Mutations in a minibinder directed against an M15 family metallopeptidase

The target was an M15 family metallopeptidase from Verrucomicrobiota.

Target sequence: MPPVEEAKQVVSVGSDVFGREVFLSPPTARAWHRLHRAAKCEGVHPLLISGFRSFSHQVKIVTRKLRAGQSLEDILRVSAYPGHSEHHAGTALDLGSPQAEPLSEAFEHTPEFNWLTAQASEFGFTLSYPRKNERGIAFEPWHWNYTGPAT

Starting binder sequence: MTEEELLELLRIFLRYAKGDPEVYEVAKKLVHLLVKKYPDEESKKKYKEIIKEYGFSYEEMIKNN

Co-folded model of the target and the binder:
Amino acid sequence: MPPVEEAKQVVSVGSDVFGREVFLSPPTARAWHRLHRAAKCEGVHPLLISGFRSFSHQVKIVTRKLRAGQSLEDILRVSAYPGHSEHHAGTALDLGSPQAEPLSEAFEHTPEFNWLTAQASEFGFTLSYPRKNERGIAFEPWHWNYTGPAT
Amino acid sequence: MTEEELLELLRIFLRYAKGDPEVYEVAKKLVHLLVKKYPDEESKKKYKEIIKEYGFSYEEMIKNN
């Protein structure tokens, strides 16, 4: 997986479904607000699950998992590599639906996912890990990345 | 995991290891993994240099205490 530079600037875009503040890079935040408004106008409610993850935050997650008894190799086999997540760039969102558990494949069968599949590219968002993706990463219907203009 | 990926992870963990003993212990585990998987002298030179660059001691980090 290619290394990802950590975002130098992030802005708050509100709270996730767990009440925690979510941050994105400024261009991603603007694109998210446009996407979110368009979805709402069509009766679709994509929920924020996660956004920006700093390198230090991810280091602490790996550290806590090691203390809980997981091996380093097992921890790093999942998509949570420090320095290798699109979330470090502040351009990635984990999105959910009122009709599905967060971060589950059930999201694929929701109106929110169907709408995102049809419309998200108009706002600069792409699904990073579709089924049988070239990166060899498991299907993640919740993980959408902003690839539009940086300004 | 490639040597380059492990070296990159080592840099990231060492950046946050000062002031956090738990992160330092993870950095030690990464060094031990590098020593096990890439014991050749050219690889050793690389991770010794990284450890020194971040202000740590290779000799202290390879100890199993």

All structures and binding effects described here were predicted by computation, and none was measured.

The first trial changed binder Val26 to Leu and Leu33 to Ala, both in helix 2. Val26 had rested against target Thr63 and Leu66, while Leu33 had only grazed target Glu73. The variant ranked lower than the starting design and was dropped. It could not be placed reliably on the target, so its contacts were unknown, and this trial alone could not separate the two mutations.

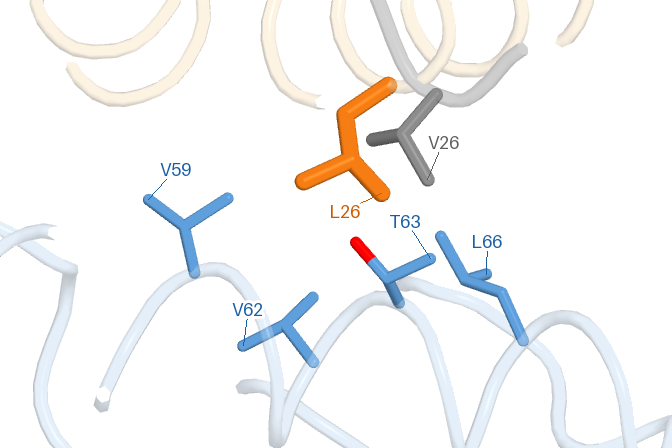
Binder Val26 to Leu near target Val59, Val62, Thr63 and Leu66, with the old side chain in gray, the new one in orange and target residues in blue. Here and below, any dashes link polar atoms that lie close in one sampled model; some don't hold up in repeat predictions, and the text doesn't count them.

The second trial combined binder Val26 to Ser with Lys29 to Trp. Val26 had contacted target Thr63 and Leu66, and Lys29, a turn along helix 2, had brushed target Leu66 and Leu72. Predicted affinity was about the same, and the starting design was retained. Ser26 lay against target Thr63 and formed a hydrogen bond with it, while Trp29 covered target Leu66. Target Leu72 gained binder Met1 and Leu9 as partners but lost binder Leu30, and binder Glu22 no longer packed against target Arg67. These gains and losses may have offset one another.

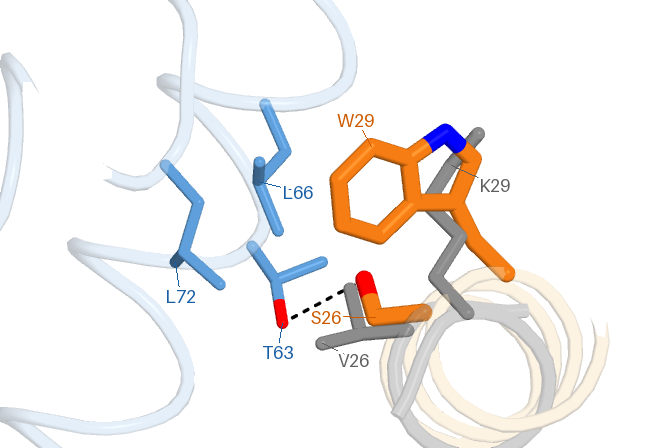
Binder Val26 to Ser and Lys29 to Trp, with target Thr63, Leu66 and Leu72.

In the third trial, the binder mutations were Leu9 to Ile and Leu33 to Phe. Leu9, in helix 1, had sat against target Leu76 and Pro82, and Leu33 had been just within reach of target Glu73. The variant ranked level with the starting design and was not kept. Ile9 met target Tyr81 in place of the former partners, and Phe33 lay against target Leu72 and Glu73. Position 9 seemed to have traded one nonpolar contact surface for another.

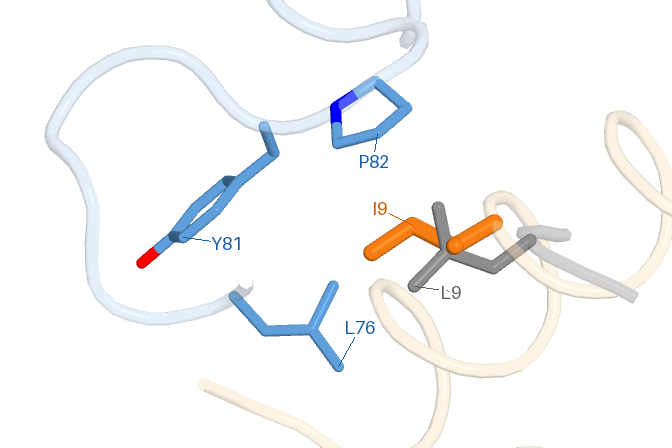
Binder Leu9 to Ile, with target Leu76, Tyr81 and Pro82.

The fourth trial replaced two charged residues of binder helix 2, changing Glu22 to Gln and Lys37 to Tyr. Glu22 had formed a salt bridge with target Arg67, whereas Lys37 had made only marginal contact with target Glu73. The pair was predicted to destabilize the complex and was discarded. No dependable binding geometry emerged. A neutral amide cannot form a salt bridge, which offered a plausible cause, although an effect of the tyrosine could not be excluded.

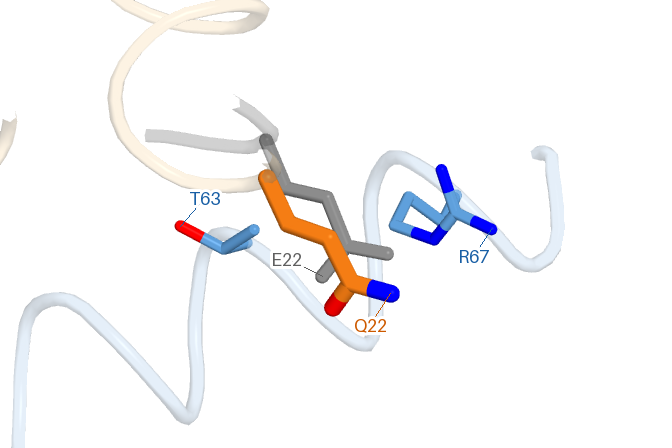
Binder Glu22 to Gln, with target Thr63 and Arg67.

The fifth trial tested binder Val26 to Leu alone, at the site facing target Thr63 and Leu66. Predicted affinity was lower, leaving the starting sequence as the best design so far. The binder's placement was again uncertain, but this mutation was evidently unfavorable even without the alanine of the first trial. Leucine reaches farther than valine and may have crowded the target helix.

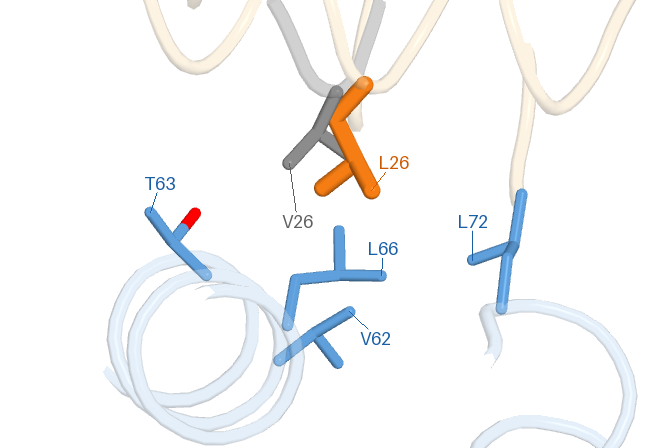
Binder Val26 to Leu, with target Val62, Thr63, Leu66 and Leu72.

The sixth trial introduced binder Glu22 to Asp and Ile51 to Val. Glu22 had paired with target Arg67, while Ile51, in helix 3, had no persistent contact with the target. The ranking was essentially unchanged, and neither mutation was adopted. Asp22 preserved both the packing and the salt bridge with target Arg67, Val51 stayed out of the interface, and binder Tyr16 picked up target Val59. The shorter acid apparently served as well as the longer one.

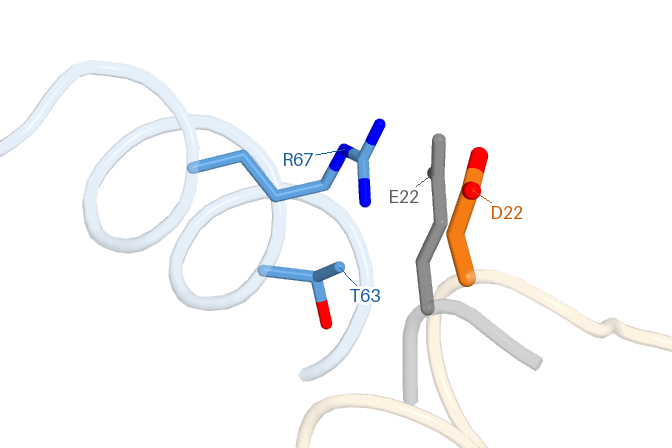
Binder Glu22 to Asp, with target Thr63 and Arg67.

The seventh trial altered binder helix 1 with Leu9 to Ile and Tyr16 to Met. Leu9 had touched target Leu76 and Pro82, and Tyr16 had lain across target Phe55 and Ser56. There was no appreciable change in predicted affinity, so the starting design stood. Ile9 kept only target Leu76, and Met16 contacted target Ser56 and Val59. Binder Lys29 and Leu33 settled against target Leu66 and Glu73, respectively, while binder Glu22 lost its packing with target Arg67. Contacts appeared to have been redistributed without net benefit.

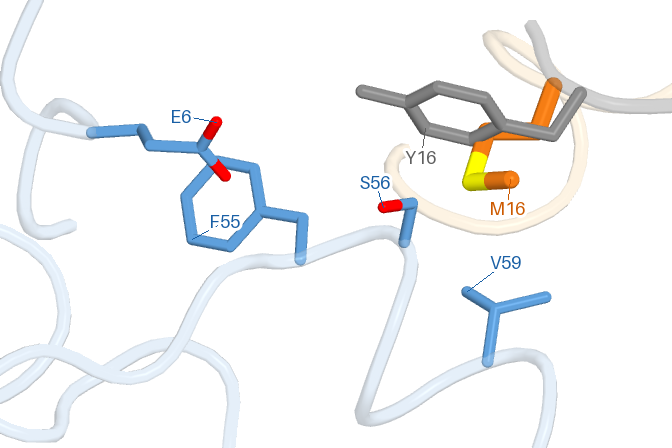
Binder Tyr16 to Met, with target Glu6, Phe55, Ser56 and Val59.

In the eighth trial, binder Phe13 to Ser accompanied Tyr16 to Asn. Phe13 had nestled among target Val59, Val62 and Pro82, with Tyr16 beside it on target Phe55 and Ser56. This variant ranked lower and was set aside. It yielded no trustworthy model of the complex. Replacing both aromatic rings with small polar groups probably left a hydrophobic patch of the target uncovered, though the share of each mutation was unknown.

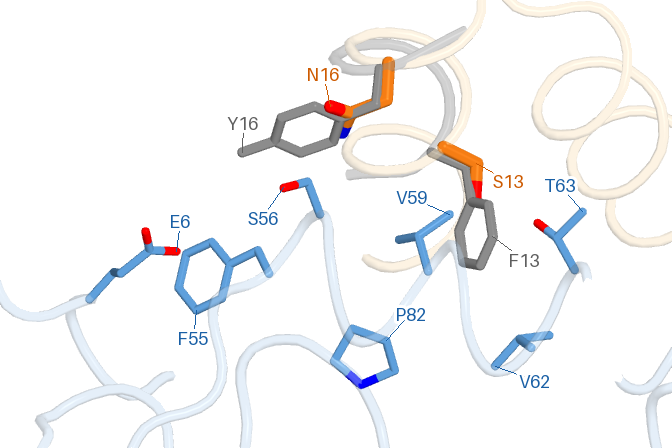
Binder Phe13 to Ser and Tyr16 to Asn, with target Glu6, Phe55, Ser56, Val59, Val62, Thr63 and Pro82.

The ninth trial changed binder Met1 to Pro and Glu8 to Thr. Binder Met1, in the N-terminal loop, had contacted target Leu76 and Tyr81, while Glu8, in helix 1, had touched target Pro3 and formed a hydrogen bond with target His84. Together the mutations were predicted to stabilize the complex, and the variant became the best design so far. Pro1 retained target Leu76, and Thr8 rested against target His84. New contacts joined binder Glu5, Tyr16 and Leu33 to target His84, Val59 and Glu73, respectively. The more compact side chains may have let the binder seat more closely, but neither could be credited alone.

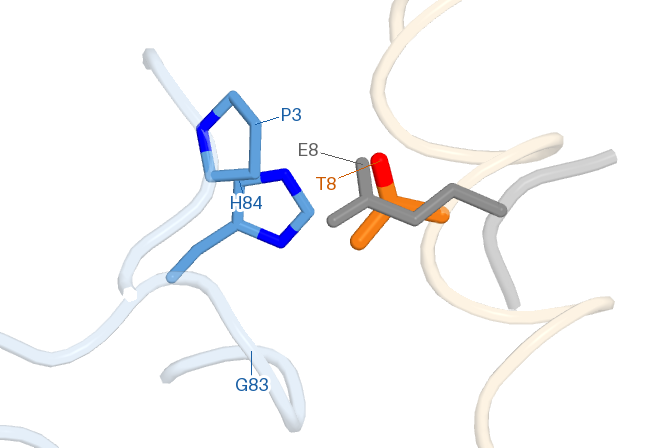
Binder Glu8 to Thr, with target Pro3, Gly83 and His84.

On that background, the tenth trial added binder Phe13 to Arg and Val23 to Lys. Phe13 had covered target Val59, Val62 and Pro82, and Val23 had approached the same Val59 from helix 2. Predicted affinity was far lower, and both mutations were rejected. The binder had no reliable position on the target. A likely explanation was the cost of burying positive charges against a nonpolar surface, although the two mutations were not tested separately.

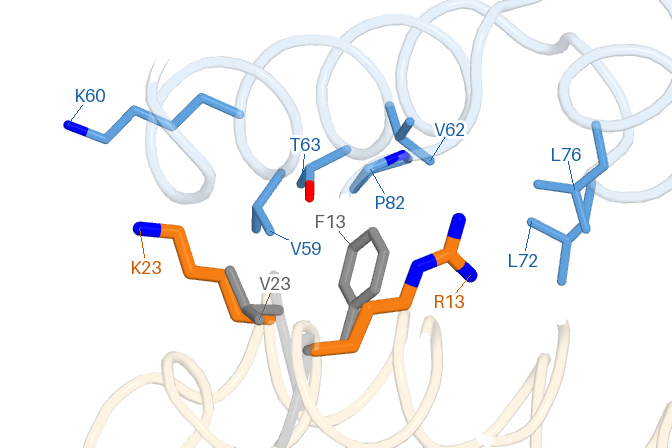
Binder Phe13 to Arg and Val23 to Lys, overlaid on the earlier design's pose, with target Val59, Lys60, Val62, Thr63, Leu72, Leu76 and Pro82.

The eleventh trial made the single binder mutation Val26 to Ser, where the valine had abutted target Thr63 and Leu66. The variant ranked higher and was carried forward. Ser26 formed a hydrogen bond with target Thr63, and binder Leu33 reached target Leu72, although binder Phe13 lost target Pro82 and binder Tyr16 lost target Val59. A small hydroxyl-bearing residue seemed to suit a site where leucine had fared poorly. The same serine had brought no gain in the second trial, perhaps because of the accompanying Trp29 or the absence of Pro1 and Thr8 from that binder.

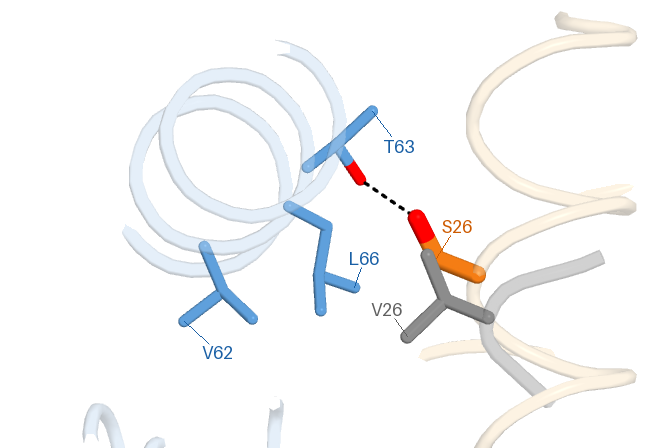
Binder Val26 to Ser, with target Val62, Thr63 and Leu66.

The twelfth trial examined binder Leu9 to Ile by itself. The leucine had been in contact with target Leu76 and Pro82. Predicted affinity was far higher, making this the best design so far. Ile9 engaged target Leu76, Tyr81 and Pro82 together, and binder Phe13 regained target Pro82. The beta-branched side chain probably fitted well where the target helix bearing Leu76 met the following loop. In the third and seventh trials, isoleucine had reached only part of this patch, suggesting that its benefit depended on the surrounding binder residues.

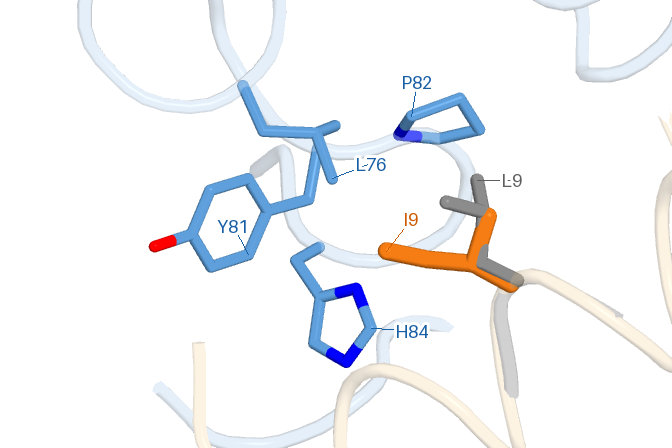
Binder Leu9 to Ile, with target Leu76, Tyr81, Pro82 and His84.

In the thirteenth trial, binder Ile9 to Tyr replaced the residue spanning target Leu76, Tyr81 and Pro82. The mutation was predicted to destabilize the complex, so isoleucine stayed. Tyr9 touched the same target residues, and binder Lys37 gained a salt bridge with target Glu73. However, binder Pro1 and Glu5 both lost target Tyr81, and Glu5 also lost a hydrogen bond to the backbone of target Met1. The bulky ring may have displaced the binder's N-terminal end.

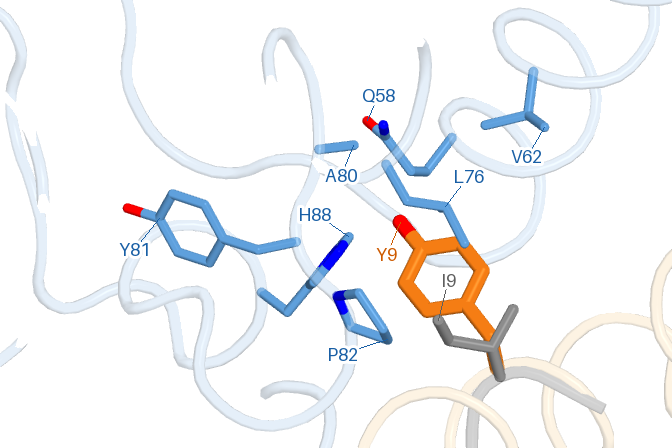
Binder Ile9 to Tyr, with target Gln58, Val62, Leu76, Ala80, Tyr81, Pro82 and His88.

The fourteenth trial changed binder Leu33 to Ile, at a position that by then lay against target Leu72 and Glu73. The variant ranked about even with the best design so far and was not retained. Ile33 contacted only target Leu72, and binder Ile9 lost target Leu76. The contacts did not explain why these losses carried no evident cost.

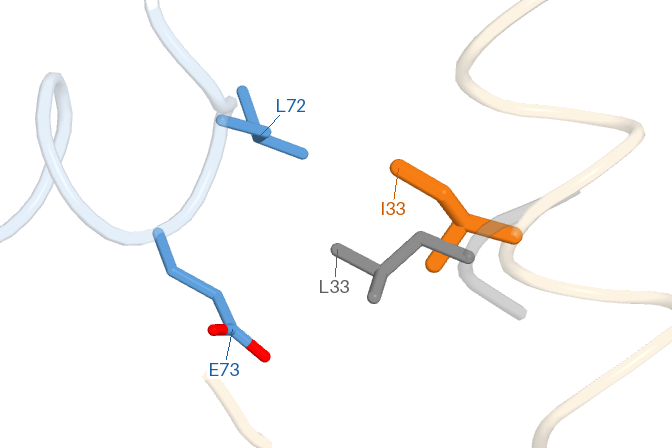
Binder Leu33 to Ile, with target Leu72 and Glu73.

The fifteenth trial tested binder Lys37 to Gly in helix 2, where the lysine had no lasting contact with the target. Predicted affinity hardly moved, and the lysine was kept. Gly37 likewise made no stable contact, while binder Pro1 lost target Leu76. Although glycine tends to weaken helices, this position seemed peripheral enough to tolerate it.

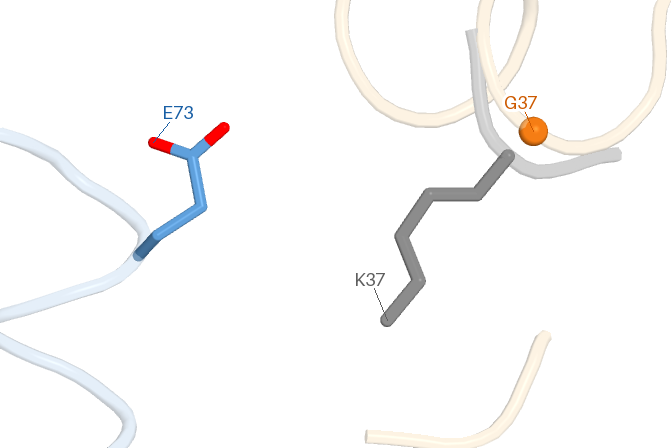
Binder Lys37 to Gly, with target Glu73.

In the sixteenth trial, the mutation was binder Thr8 to Ser. The threonine had leaned on target His84. The change was predicted neither to stabilize nor to destabilize the complex appreciably, and Thr8 remained. Ser8 formed a hydrogen bond with target His84, and binder Ile12 gained contact with target Pro82. These interactions may have compensated for the packing lost with the methyl group.

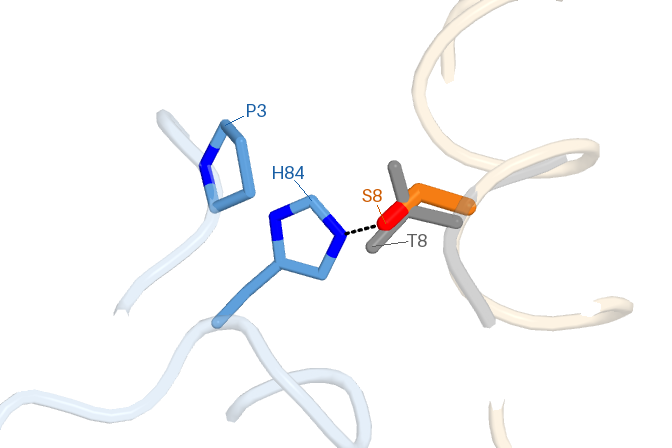
Binder Thr8 to Ser, with target Pro3 and His84.

The seventeenth trial paired binder Glu22 to Asp with Leu30 to Ile, both in helix 2. Glu22 had lain against target Arg67 in a salt bridge, and Leu30 had contacted target Leu72. The variant ranked higher, and both mutations were kept. Asp22 and Ile30 made the same contacts as their predecessors, which left the gain unexplained. Asp22 had brought no evident benefit in the sixth trial, but the background differed there, so the improvement could not be assigned to either mutation.

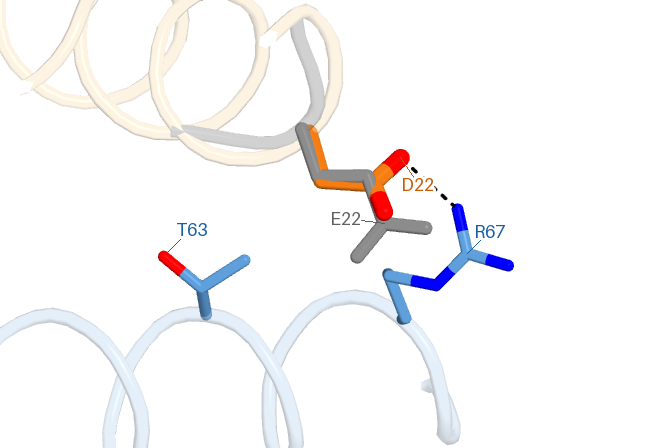
Binder Glu22 to Asp, with target Thr63 and Arg67.

This variant was the best design overall. It carried Met1 to Pro, Glu8 to Thr, Leu9 to Ile, Glu22 to Asp, Val26 to Ser and Leu30 to Ile. It ranked far higher than the starting design, and its interface was predicted with confidence.

Final binder sequence: PTEEELLTILRIFLRYAKGDPDVYESAKKIVHLLVKKYPDEESKKKYKEIIKEYGFSYEEMIKNN

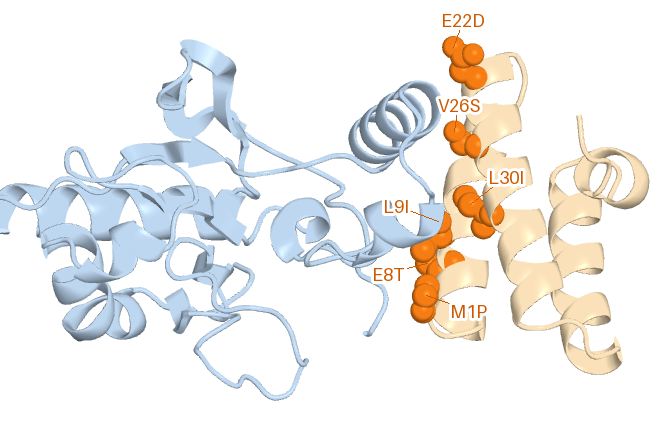
The whole final complex, with the target in pale blue, the binder in pale orange and side chains that differ from the starting design as orange spheres.

Taken together, the predictions favored a largely hydrophobic binder face with a few well-placed polar partners. In helix 1, they favored isoleucine at position 9 against target Leu76, Tyr81 and Pro82, although its advantage appeared only in a binder already carrying Pro1, Thr8 and Ser26. The best design kept Phe13 on target Val59, Val62 and Pro82, with binder Ile12 and Tyr16 covering target Phe55. Near the binder's N terminus, compact residues were favored as a pair, with Pro1 beside target Tyr81 and Thr8 beside target His84, where serine did about as well. Binder Glu5 added a hydrogen bond to the backbone of target Met1.

In binder helix 2, the predictions favored an acid at position 22 for target Arg67, the retained nonpolar Val23 for target Val59, and a small hydrogen-bonding residue at position 26 for target Thr63. Binder Lys29 lay against target Leu66, and aliphatic residues at positions 30 and 33 covered target Leu72, while binder positions 37 and 51 seemed to matter little. The predictions disfavored the added bulk of leucine at position 26 and of tyrosine at position 9. On the evidence of paired mutations only, they also argued against removing the charge at position 22, replacing the rings at positions 13 and 16 with small polar groups, and placing positive charges at positions 13 and 23.